The binder covers a largely helical surface of an Rrf2 family transcriptional regulator from Spirochaetales, where a tyrosine lies among glutamates and arginines, bordered by polar loops.

The target sequence is: MFTVTAKGIYGLSAMVELARYYDQGSRQIKDIAEAHSIPQHYLEQILVALKKAGLVESFRGAQGGYALAKKPSQIMLIDILTQLEGKLEVIPEQRKGNELSFFWEELEYEIRRYLNRSLEDLLMAHEESKNQVFYSI

The starting binder, an antibody Fv, is: VH: EVQLVESGGGLVQPGGSLRLSCAASGFIPDWIVMHWVRQAPGKGLEWVASIIMKFQKTYYADSVKGRFTISADTSKNTAYLQMNSLRAEDTAVYYCARTDKTKETWIDGFQYWGQGTLVTVSS VL: DIQMTQSPSSLSASVGDRVTITCRASQSILSYLAWYQQKPGKAPKLLIYSADNLYSGVPSRFSGSRSGTDFTLTISSLQPEDFATYYCQQNLRYPFTFGQGTKVEIK

This is the structural model for those sequences.
């Protein structure tokens, strides 16, 4: 079963933070860590992996930080999670061909469909949930 | 190259039936969704039905539910639209369309279209 | 059902003009918006998927953008072959729905 670990959860949170400030320059690691309560040493490891994947860029200096390498609308959630957690596989290749393979393939299809949302979509949904007046009633 | 060829259109009286076919050729991705889209003369596009071929899951517009049945023969890479109880307002060019999805490339648009087949429902 | 409202219904423009067509969804569709071009007597062709992604083989003068539930197709420099009707379509949830179309006429 595809599993989202703390690495995936923190990595996605970091990417949402970078998307929020996409046109406002880079974000320092400490600010990302504080915004989402991520252990800074772990965040450093996650950002290195995302940089290797071409999803973020790093900047040098005493004020070093990170920024998205692409527009938030062009970064898909499944790409982020696949890079951090490995390929999405509901049923292992060696178990394909059993009588219920169609059921497990359909589940994988629906998970891929759900995760085929852009980082911008997730950011907009997050901003919308925070701004809904109905929570105050 | 992916190509779609519709057939089965024609003239039919109200209350009659027709069966449209859409034969697909070319690349076969991990998942195929076949669609029927119609366009009445001088009007816009209207989605009619879709089938996710591997799972045989079907979806219909409210205007055709209970009268039209989409089906597919995965071994022949062909989709069908059985149209029963036809009405004058069903008169349109019927397009077959296809969405391809792979584990690497997920596009939700209708990427491939046939040339259309005319269905005329008239006394 | 999710309704898609296009504007304008038609427009006339000269070769080289910037043309903008808008499409509004009646509720959130995320980025699940496609744009199609249809020439008279021909099948539609996919231009843009997922709101702002250019489909393979489509000229770069075409672009898409999104602001909430408002979507825009832009042709940066209109060419004679761009005479056509343009449709938006939401494909987040069934029933999939098209806008009513925008006819672009070239003077």
């Amino acid at each position: 079963m595809f599993t989202v670990t703390a690495k995936g959860i923190y990595g996605l949170s970091a990417m949402v933070e970078l998307a929020r400030y996409y046109d406002q320059g880079s974000r320092q690691i400490k600010d990302i860590a504080e915004a989402h309560s991520i252990p800074q040493h772990y965040l450093e490891q996650i950002l290195v992996a995302l940089k290797k994947a071409g999803l973020v860029e790093s900047f040098r200096g005493a004020q070093g930080g990170y920024a998205l390498a692409k527009k938030p609308s062009q970064i898909m959630l499944i790409d982020i999670l696949t890079q951090l957690e490995g390929k999405l596989e509901v049923i292992p290749e060696q178990r394909k061909g059993n009588e219920l393979s169609f059921f497990w393939e359909e589940l994988e299809y629906e998970i891929r469909r759900y995760l085929n949302r852009s980082l911008e979509d997730l950011l907009m949904a997050h901003e919308e949930s925070k701004n809904q007046v109905f929570y105050s009633i | 190259e992916v190509q779609l060829v519709e057939s089965g259109g024609g003239l039919v009286q109200p209350g009659g039936s027709l069966r449209l076919s859409c034969a697909a050729s070319g690349f076969i991705p991990d998942w195929i969704v076949m669609h029927w889209v119609r366009q009445a003369p001088g009007k816009g596009l209207e989605w009619v039905a879709s089938i996710i071929m591997k799972f045989q899951k079907t979806y219909y517009a409210d205007s055709v539910k209970g009268r039209f049945t989409i089906s597919a023969d995965t071994s022949k890479n062909t989709a069908y639209l059985q149209m029963n109880s036809l009405r004058a307002e069903d008169t349109a060019v019927y397009y077959c369309a296809r969405t391809d999805k792979t584990k690497e490339t997920w596009i939700d648009g209708f990427q491939y279209w046939g040339q259309g087949t005319l269905v005329t429902v008239s006394s | 059902d999710i309704q898609m409202t296009q504007s304008p219904s038609s427009l006339s423009a000269s070769v080289g003009d910037r043309v903008t067509i808008t499409c509004r969804a009646s509720q959130s569709i995320l980025s699940y918006l496609a744009w199609y071009q249809q020439k008279p007597g021909k099948a539609p062709k996919l231009l843009i998927y997922s709101a702002d992604n250019l489909y393979s083989g489509v000229p770069s003068r075409f672009s898409g953008s999104r602001s909430g539930t408002d979507f825009t197709l832009t042709i940066s420099s209109l060419q004679p072959e761009d005479f056509a009707t343009y449709y938006c379509q939401q494909n987040l949830r069934y029933p999939f729905t098209f806008g009513q179309g925008t006819k672009v006429e070239i003077k």

Numbering is sequential along each chain. Every structure, gain, loss and neutral effect here is a computational estimate, not a measurement. Each round mutates the template, meaning the best design so far.

Is it harmful or helpful to mutate heavy-chain lysine 103 to phenylalanine and tryptophan 106 to aspartate, with light-chain leucine 30 to phenylalanine and leucine 92 to tyrosine? Very harmful, the prediction says, so the template stays. In CDR-H3, Trp106 lies against the target's Tyr109, Arg112, Arg113 and Asn116, a surface that a small aspartate probably cannot cover. The variant has no reliable placement, however, and any of its mutations could be responsible.

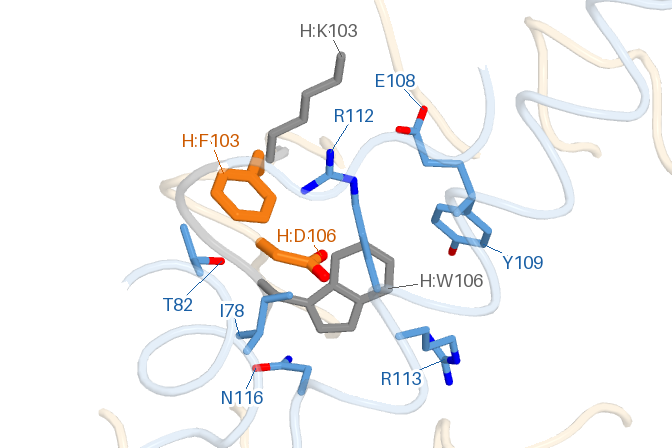
Heavy-chain lysine 103 to phenylalanine and tryptophan 106 to aspartate, with old side chains gray, new ones orange and target residues, including Tyr109 and Arg112, blue. Throughout, dashed lines are the polar contacts of just the one model drawn; the text follows the consensus of the predictions, so the two can differ.

What is the expected affinity change for light-chain serine 31 to glycine? None to speak of, and the template keeps serine. This CDR-L1 residue hydrogen-bonds to target Asp121, which glycine only grazes, so the bond seems dispensable.

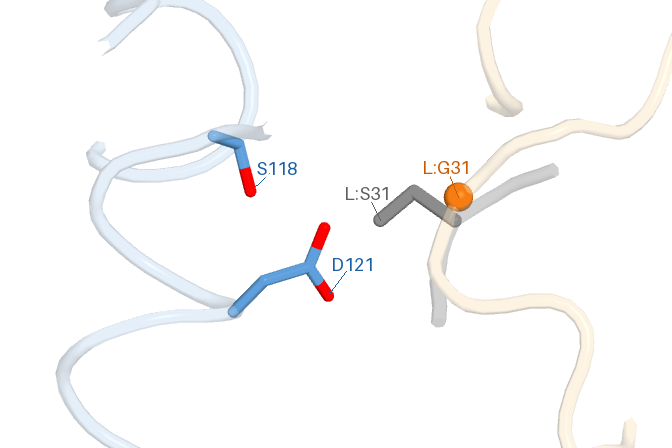
Light-chain serine 31 to glycine, beside target Ser118 and Asp121.

What verdict would you give heavy-chain phenylalanine 55 to arginine, lysine 103 to asparagine and tryptophan 106 to tyrosine, plus light-chain serine 31 to aspartate? Unfavourable; predicted binding drops sharply, and the set is discarded. Two aromatic contacts with target Tyr109 are altered, and the new aspartate may repel target Asp121. Without a dependable model of the complex, these causes remain guesses.

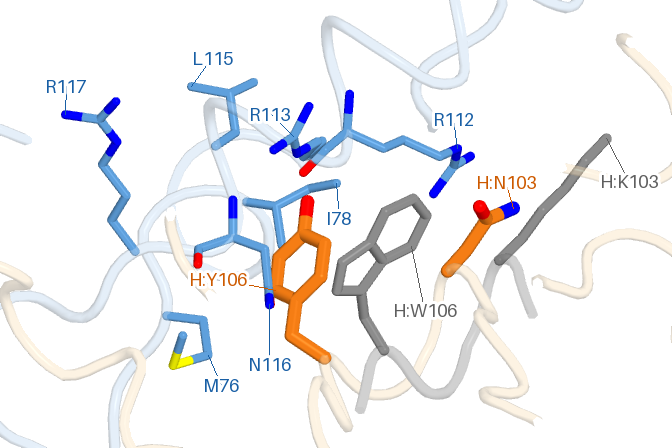
Heavy-chain tryptophan 106 to tyrosine and lysine 103 to asparagine, overlaid on the template's pose near target Arg112, Arg113 and Asn116.

Is light-chain asparagine 53 to histidine harmful or helpful? Very helpful, by the computation, and this variant becomes the template. In CDR-L2, asparagine only brushes the target's Ser73 and Gln74, whereas histidine rests against Gln74. Neighbouring light-chain Asp52 also gains hydrogen bonds to Gln74, one through the backbone, suggesting that the larger ring helps seat this loop.

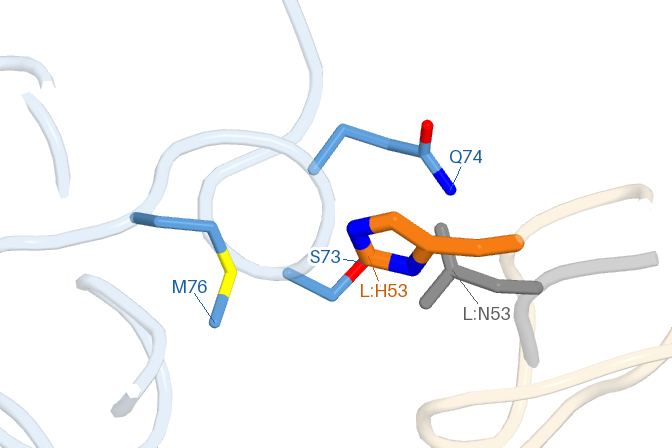
Light-chain asparagine 53 to histidine, with target Ser73, Gln74 and Met76.

What affinity change would you expect from heavy-chain phenylalanine 55 to glutamine? A large predicted decrease, so phenylalanine stays. Its ring, in CDR-H2, lies across the target's Glu105, Glu106 and Tyr109. This lone mutation leaves no convincing bound arrangement, probably because a flexible polar amide replaces a flat hydrophobic face.

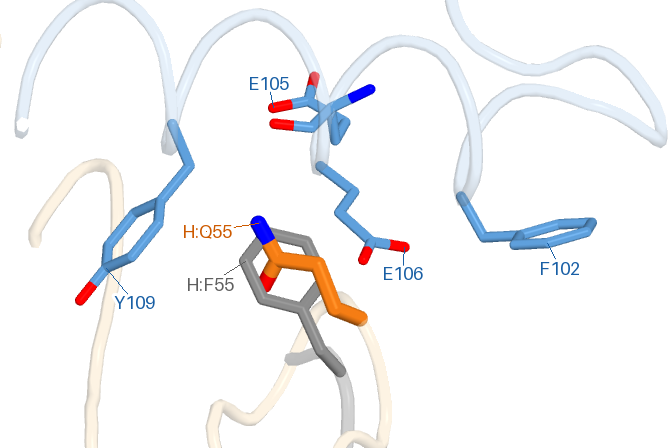
Heavy-chain phenylalanine 55 to glutamine, facing target Phe102, Glu105, Glu106 and Tyr109.

How would you judge heavy-chain tryptophan 31 to phenylalanine, together with light-chain tyrosine 32 to isoleucine, aspartate 52 to threonine and leucine 92 to asparagine? Unfavourable; modelled binding falls steeply, and the template stands. Heavy-chain Trp31, in CDR-H1, leans on target Tyr109 and Arg112. Light-chain Tyr32 hydrogen-bonds to the backbone of target Asn116, and light-chain Asp52 bonds to target Ser73 and Gln74. Several of these supports may fail together, though the variant's geometry is too uncertain to tell.

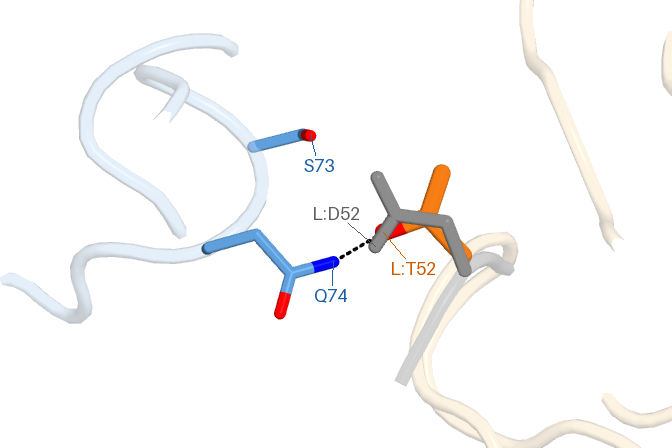
Light-chain aspartate 52 to threonine, next to target Ser73 and Gln74.

Does it harm or help to combine heavy-chain isoleucine 52 to arginine, phenylalanine 55 to leucine and lysine 57 to leucine with light-chain leucine 30 to threonine? It harms predicted binding greatly, and nothing is kept. In CDR-H2, Ile52 and Phe55 both press on target Tyr109, while Lys57 forms a salt bridge with target Glu106 that leucine cannot make. No trustworthy complex emerges, plausibly because both packing and charge pairing suffer.

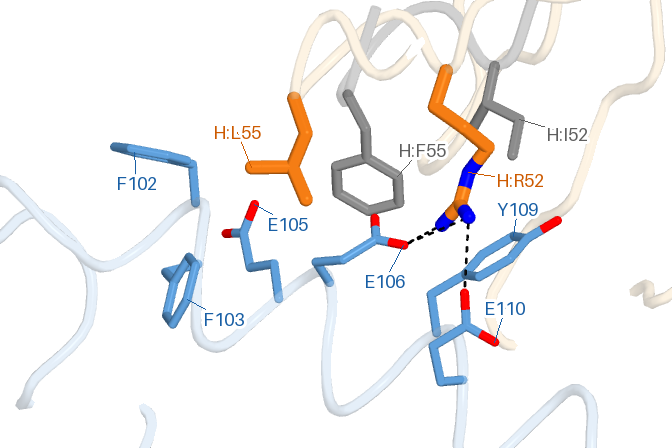
Heavy-chain phenylalanine 55 to leucine and isoleucine 52 to arginine, near target Glu105, Glu106 and Tyr109.

What should happen to affinity with heavy-chain phenylalanine 55 to serine, lysine 103 to glutamine and aspartate 108 to serine, plus light-chain leucine 92 to histidine? A large decrease is predicted, leaving the template unchanged. Losing the Phe55 ring might suffice, given the earlier glutamine result there, but the template's hydrogen bond from heavy-chain Asp108 to target Asn116 is also at risk. The new contacts cannot be assigned.

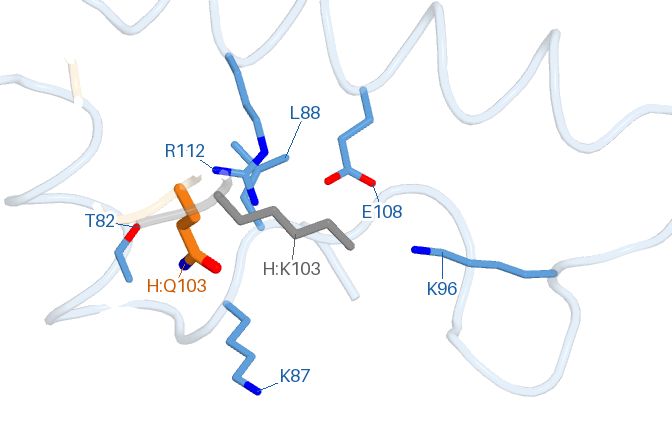
Heavy-chain lysine 103 to glutamine, overlaid on the template's pose near target Lys96, Glu108 and Arg112.

What is your verdict on heavy-chain phenylalanine 55 to arginine alone? Unfavourable; computed binding goes far down, and the mutation is dropped. A positive charge might seem suited to the target's Glu105 and Glu106, yet the variant finds no well-defined position. As with glutamine, the likely loss is the ring's fit against those residues and Tyr109.

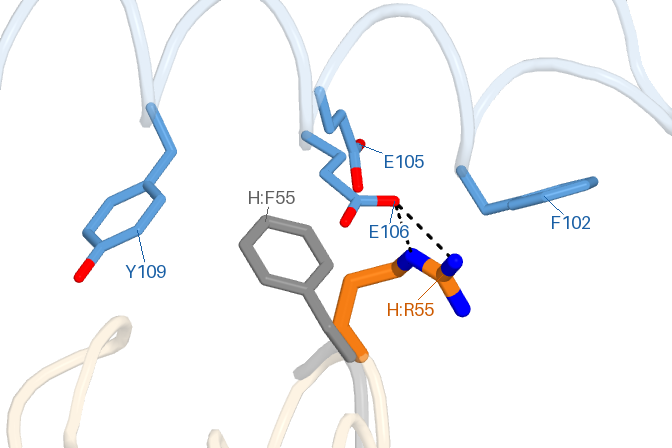
Heavy-chain phenylalanine 55 to arginine, with target Glu105, Glu106 and Tyr109.

Is a round of heavy-chain lysine 101 to isoleucine and tryptophan 106 to valine, with light-chain serine 31 to valine and histidine 53 to serine, harmful or helpful? Severely harmful in the prediction, so the template holds. Both heavy-chain positions normally touch target Tyr109, which shorter, branched side chains may struggle to reach. The histidine that meets target Gln74 is also gone. With the complex unresolved, blame cannot be divided.

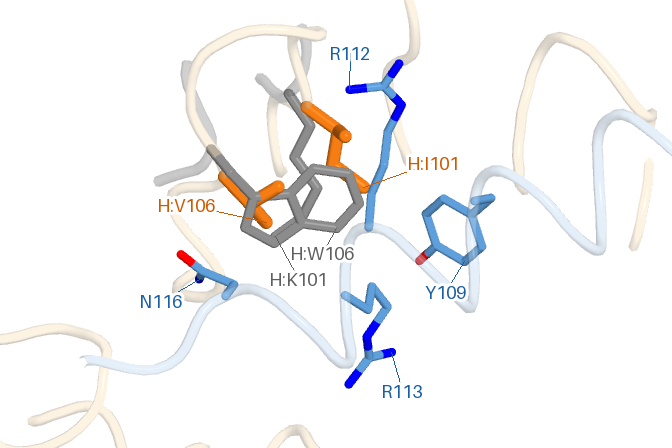
Heavy-chain tryptophan 106 to valine and lysine 101 to isoleucine, beside target Tyr109, Arg112, Arg113 and Asn116.

What is the expected affinity change for heavy-chain aspartate 108 to arginine? A large decrease, so aspartate remains. This CDR-H3 residue hydrogen-bonds to target Asn116, with target Arg113 nearby. Although the variant cannot be placed reliably, a long, positive side chain could both disrupt that bond and repel Arg113.

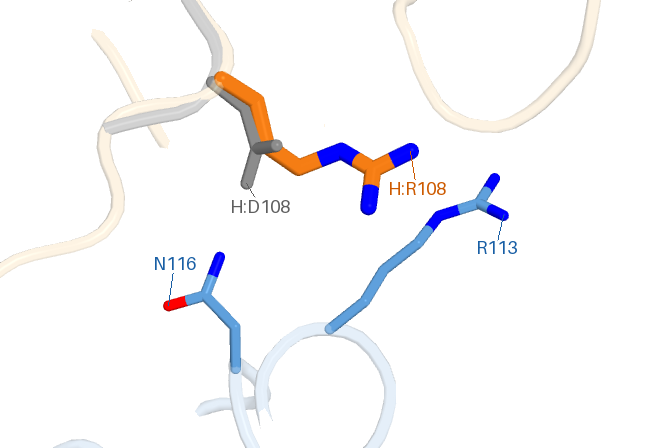
Heavy-chain aspartate 108 to arginine, overlaid on the template's pose beside target Arg113 and Asn116.

What verdict would you give heavy-chain lysine 101 to tyrosine? Favourable; predicted binding goes up, and the mutation joins the template. Both side chains sit against target Tyr109 from CDR-H3, so the contacts alone do not explain the gain. A rigid aromatic ring may simply fit there better than a flexible, charged chain.

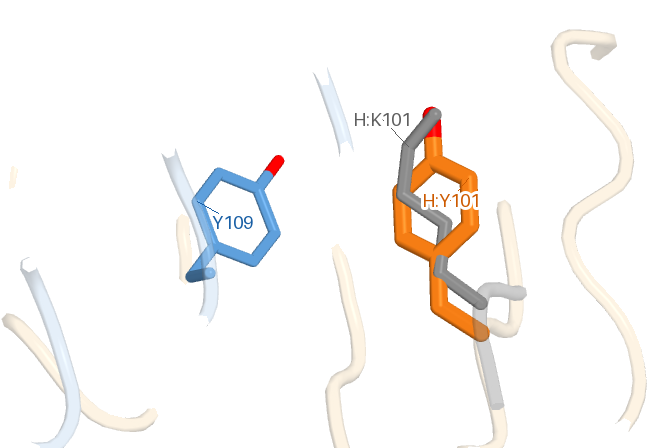
Heavy-chain lysine 101 to tyrosine, alongside target Tyr109.

Is it harmful or helpful to mutate heavy-chain methionine 53 to proline and tryptophan 106 to leucine, with light-chain histidine 53 to threonine and leucine 92 to tyrosine? Very harmful, as modelled, and none is carried forward. Heavy-chain Met53 has no consistent target contact, but proline could distort CDR-H2. The binder also gives up its rings against target Gln74 and the Tyr109 helix. No credible bound structure separates these possibilities.

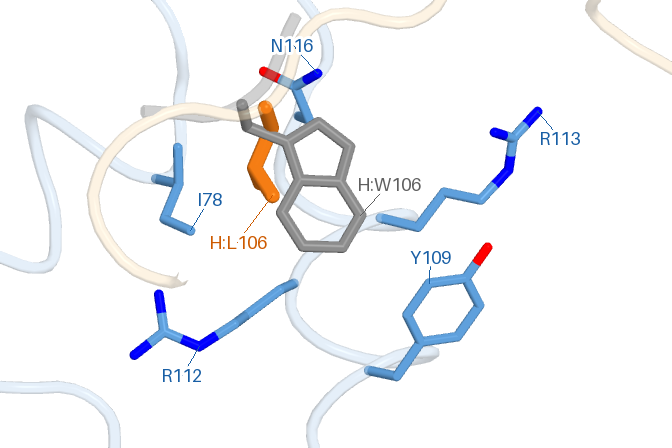
Heavy-chain tryptophan 106 to leucine, near target Tyr109, Arg112, Arg113 and Asn116.

What affinity change do you expect from heavy-chain tryptophan 106 to methionine and aspartate 108 to glutamate, with light-chain leucine 30 to isoleucine and tyrosine 32 to tryptophan? A predicted increase, and all four enter the template. Heavy-chain Met106 gives up target Tyr109 but still lies along Arg112, Arg113 and Asn116, adding a backbone hydrogen bond to Asn116. Heavy-chain Glu108 keeps the bond to target Asn116 and, presumably through its extra length, forms a salt bridge with Arg113.

Light-chain Trp32 settles against target Arg113 and Asn116, retaining tyrosine's hydrogen bond to the Asn116 backbone but not that to Arg113. Light-chain Ile30 meets target Arg117 as leucine does. Elsewhere, heavy-chain Trp31 and Lys54 gain contact with target Glu105, while light-chain Leu92 loses its backbone bond to target Arg113. No single mutation can take the credit, but Trp106 is evidently replaceable in this setting.

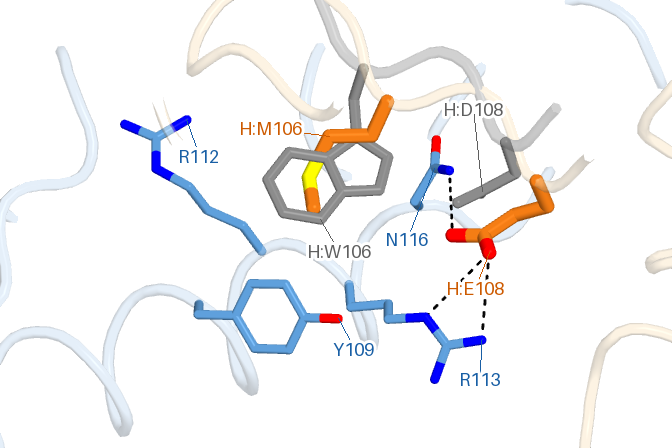
Heavy-chain tryptophan 106 to methionine and aspartate 108 to glutamate, with target Tyr109, Arg112, Arg113 and Asn116.

How would you judge light-chain leucine 92 to valine? Neutral; predicted binding is about flat, and the template keeps leucine. This CDR-L3 residue only skims target Arg113, and valine makes no lasting contact, so there seems little to lose.

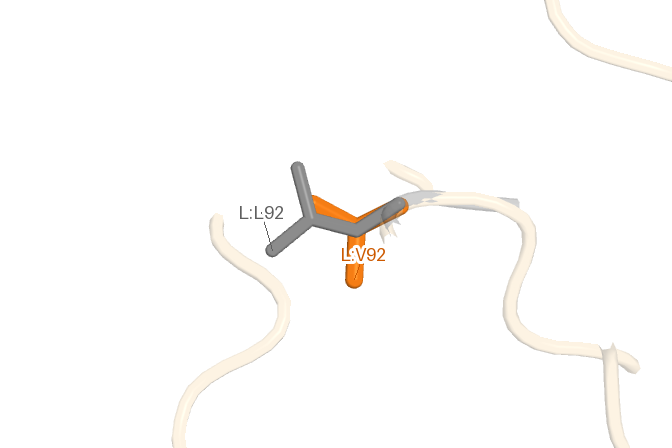
Light-chain leucine 92 to valine, with no target residue close enough to draw.

The best design overall carries heavy-chain Tyr101, Met106 and Glu108 with light-chain Ile30, Trp32 and His53, and is predicted to bind far better than the start.

Its sequence is: VH: EVQLVESGGGLVQPGGSLRLSCAASGFIPDWIVMHWVRQAPGKGLEWVASIIMKFQKTYYADSVKGRFTISADTSKNTAYLQMNSLRAEDTAVYYCARTDYTKETMIEGFQYWGQGTLVTVSS VL: DIQMTQSPSSLSASVGDRVTITCRASQSIISWLAWYQQKPGKAPKLLIYSADHLYSGVPSRFSGSRSGTDFTLTISSLQPEDFATYYCQQNLRYPFTFGQGTKVEIK

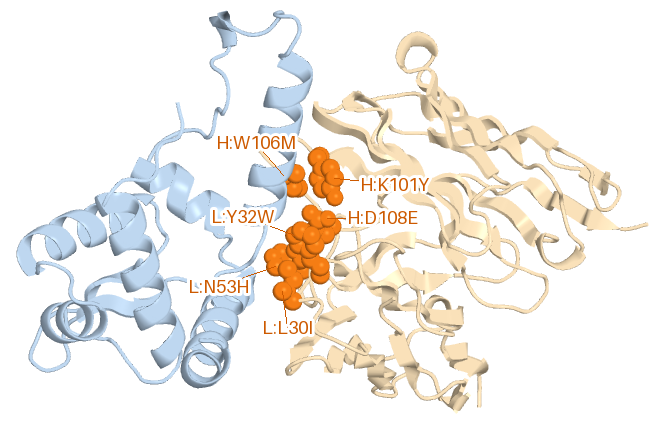
The whole final complex, with the target pale blue, the binder pale orange and side chains that differ from the start as orange spheres.

The predictions favour a binder that surrounds target Tyr109 with aromatic and hydrophobic side chains, here heavy-chain Trp31, Ile52, Phe55 and Tyr101. Complementary charges flank that centre: heavy-chain Lys54, Lys57 and Glu108 pair with target Glu105, Glu106 and Arg113 respectively, and light-chain Arg66 with target Glu120 and Asp121. Around target Arg113 and Asn116, long or broad side chains are favoured as a group, namely heavy-chain Met106 and Glu108 with light-chain Trp32. At target Ser73 and Gln74, the preference is for a hydrogen-bonding residue beside a ring, as in light-chain Asp52 and His53.

The predictions argue against trading the heavy-chain Phe55 ring for a polar or charged side chain, or putting arginine at heavy-chain position 108. Light-chain positions 31 and 92 tolerate the smaller residues tried alone. Changing several contact residues at once is usually costly, and the one combination favoured here broadly preserves each side chain's chemical character.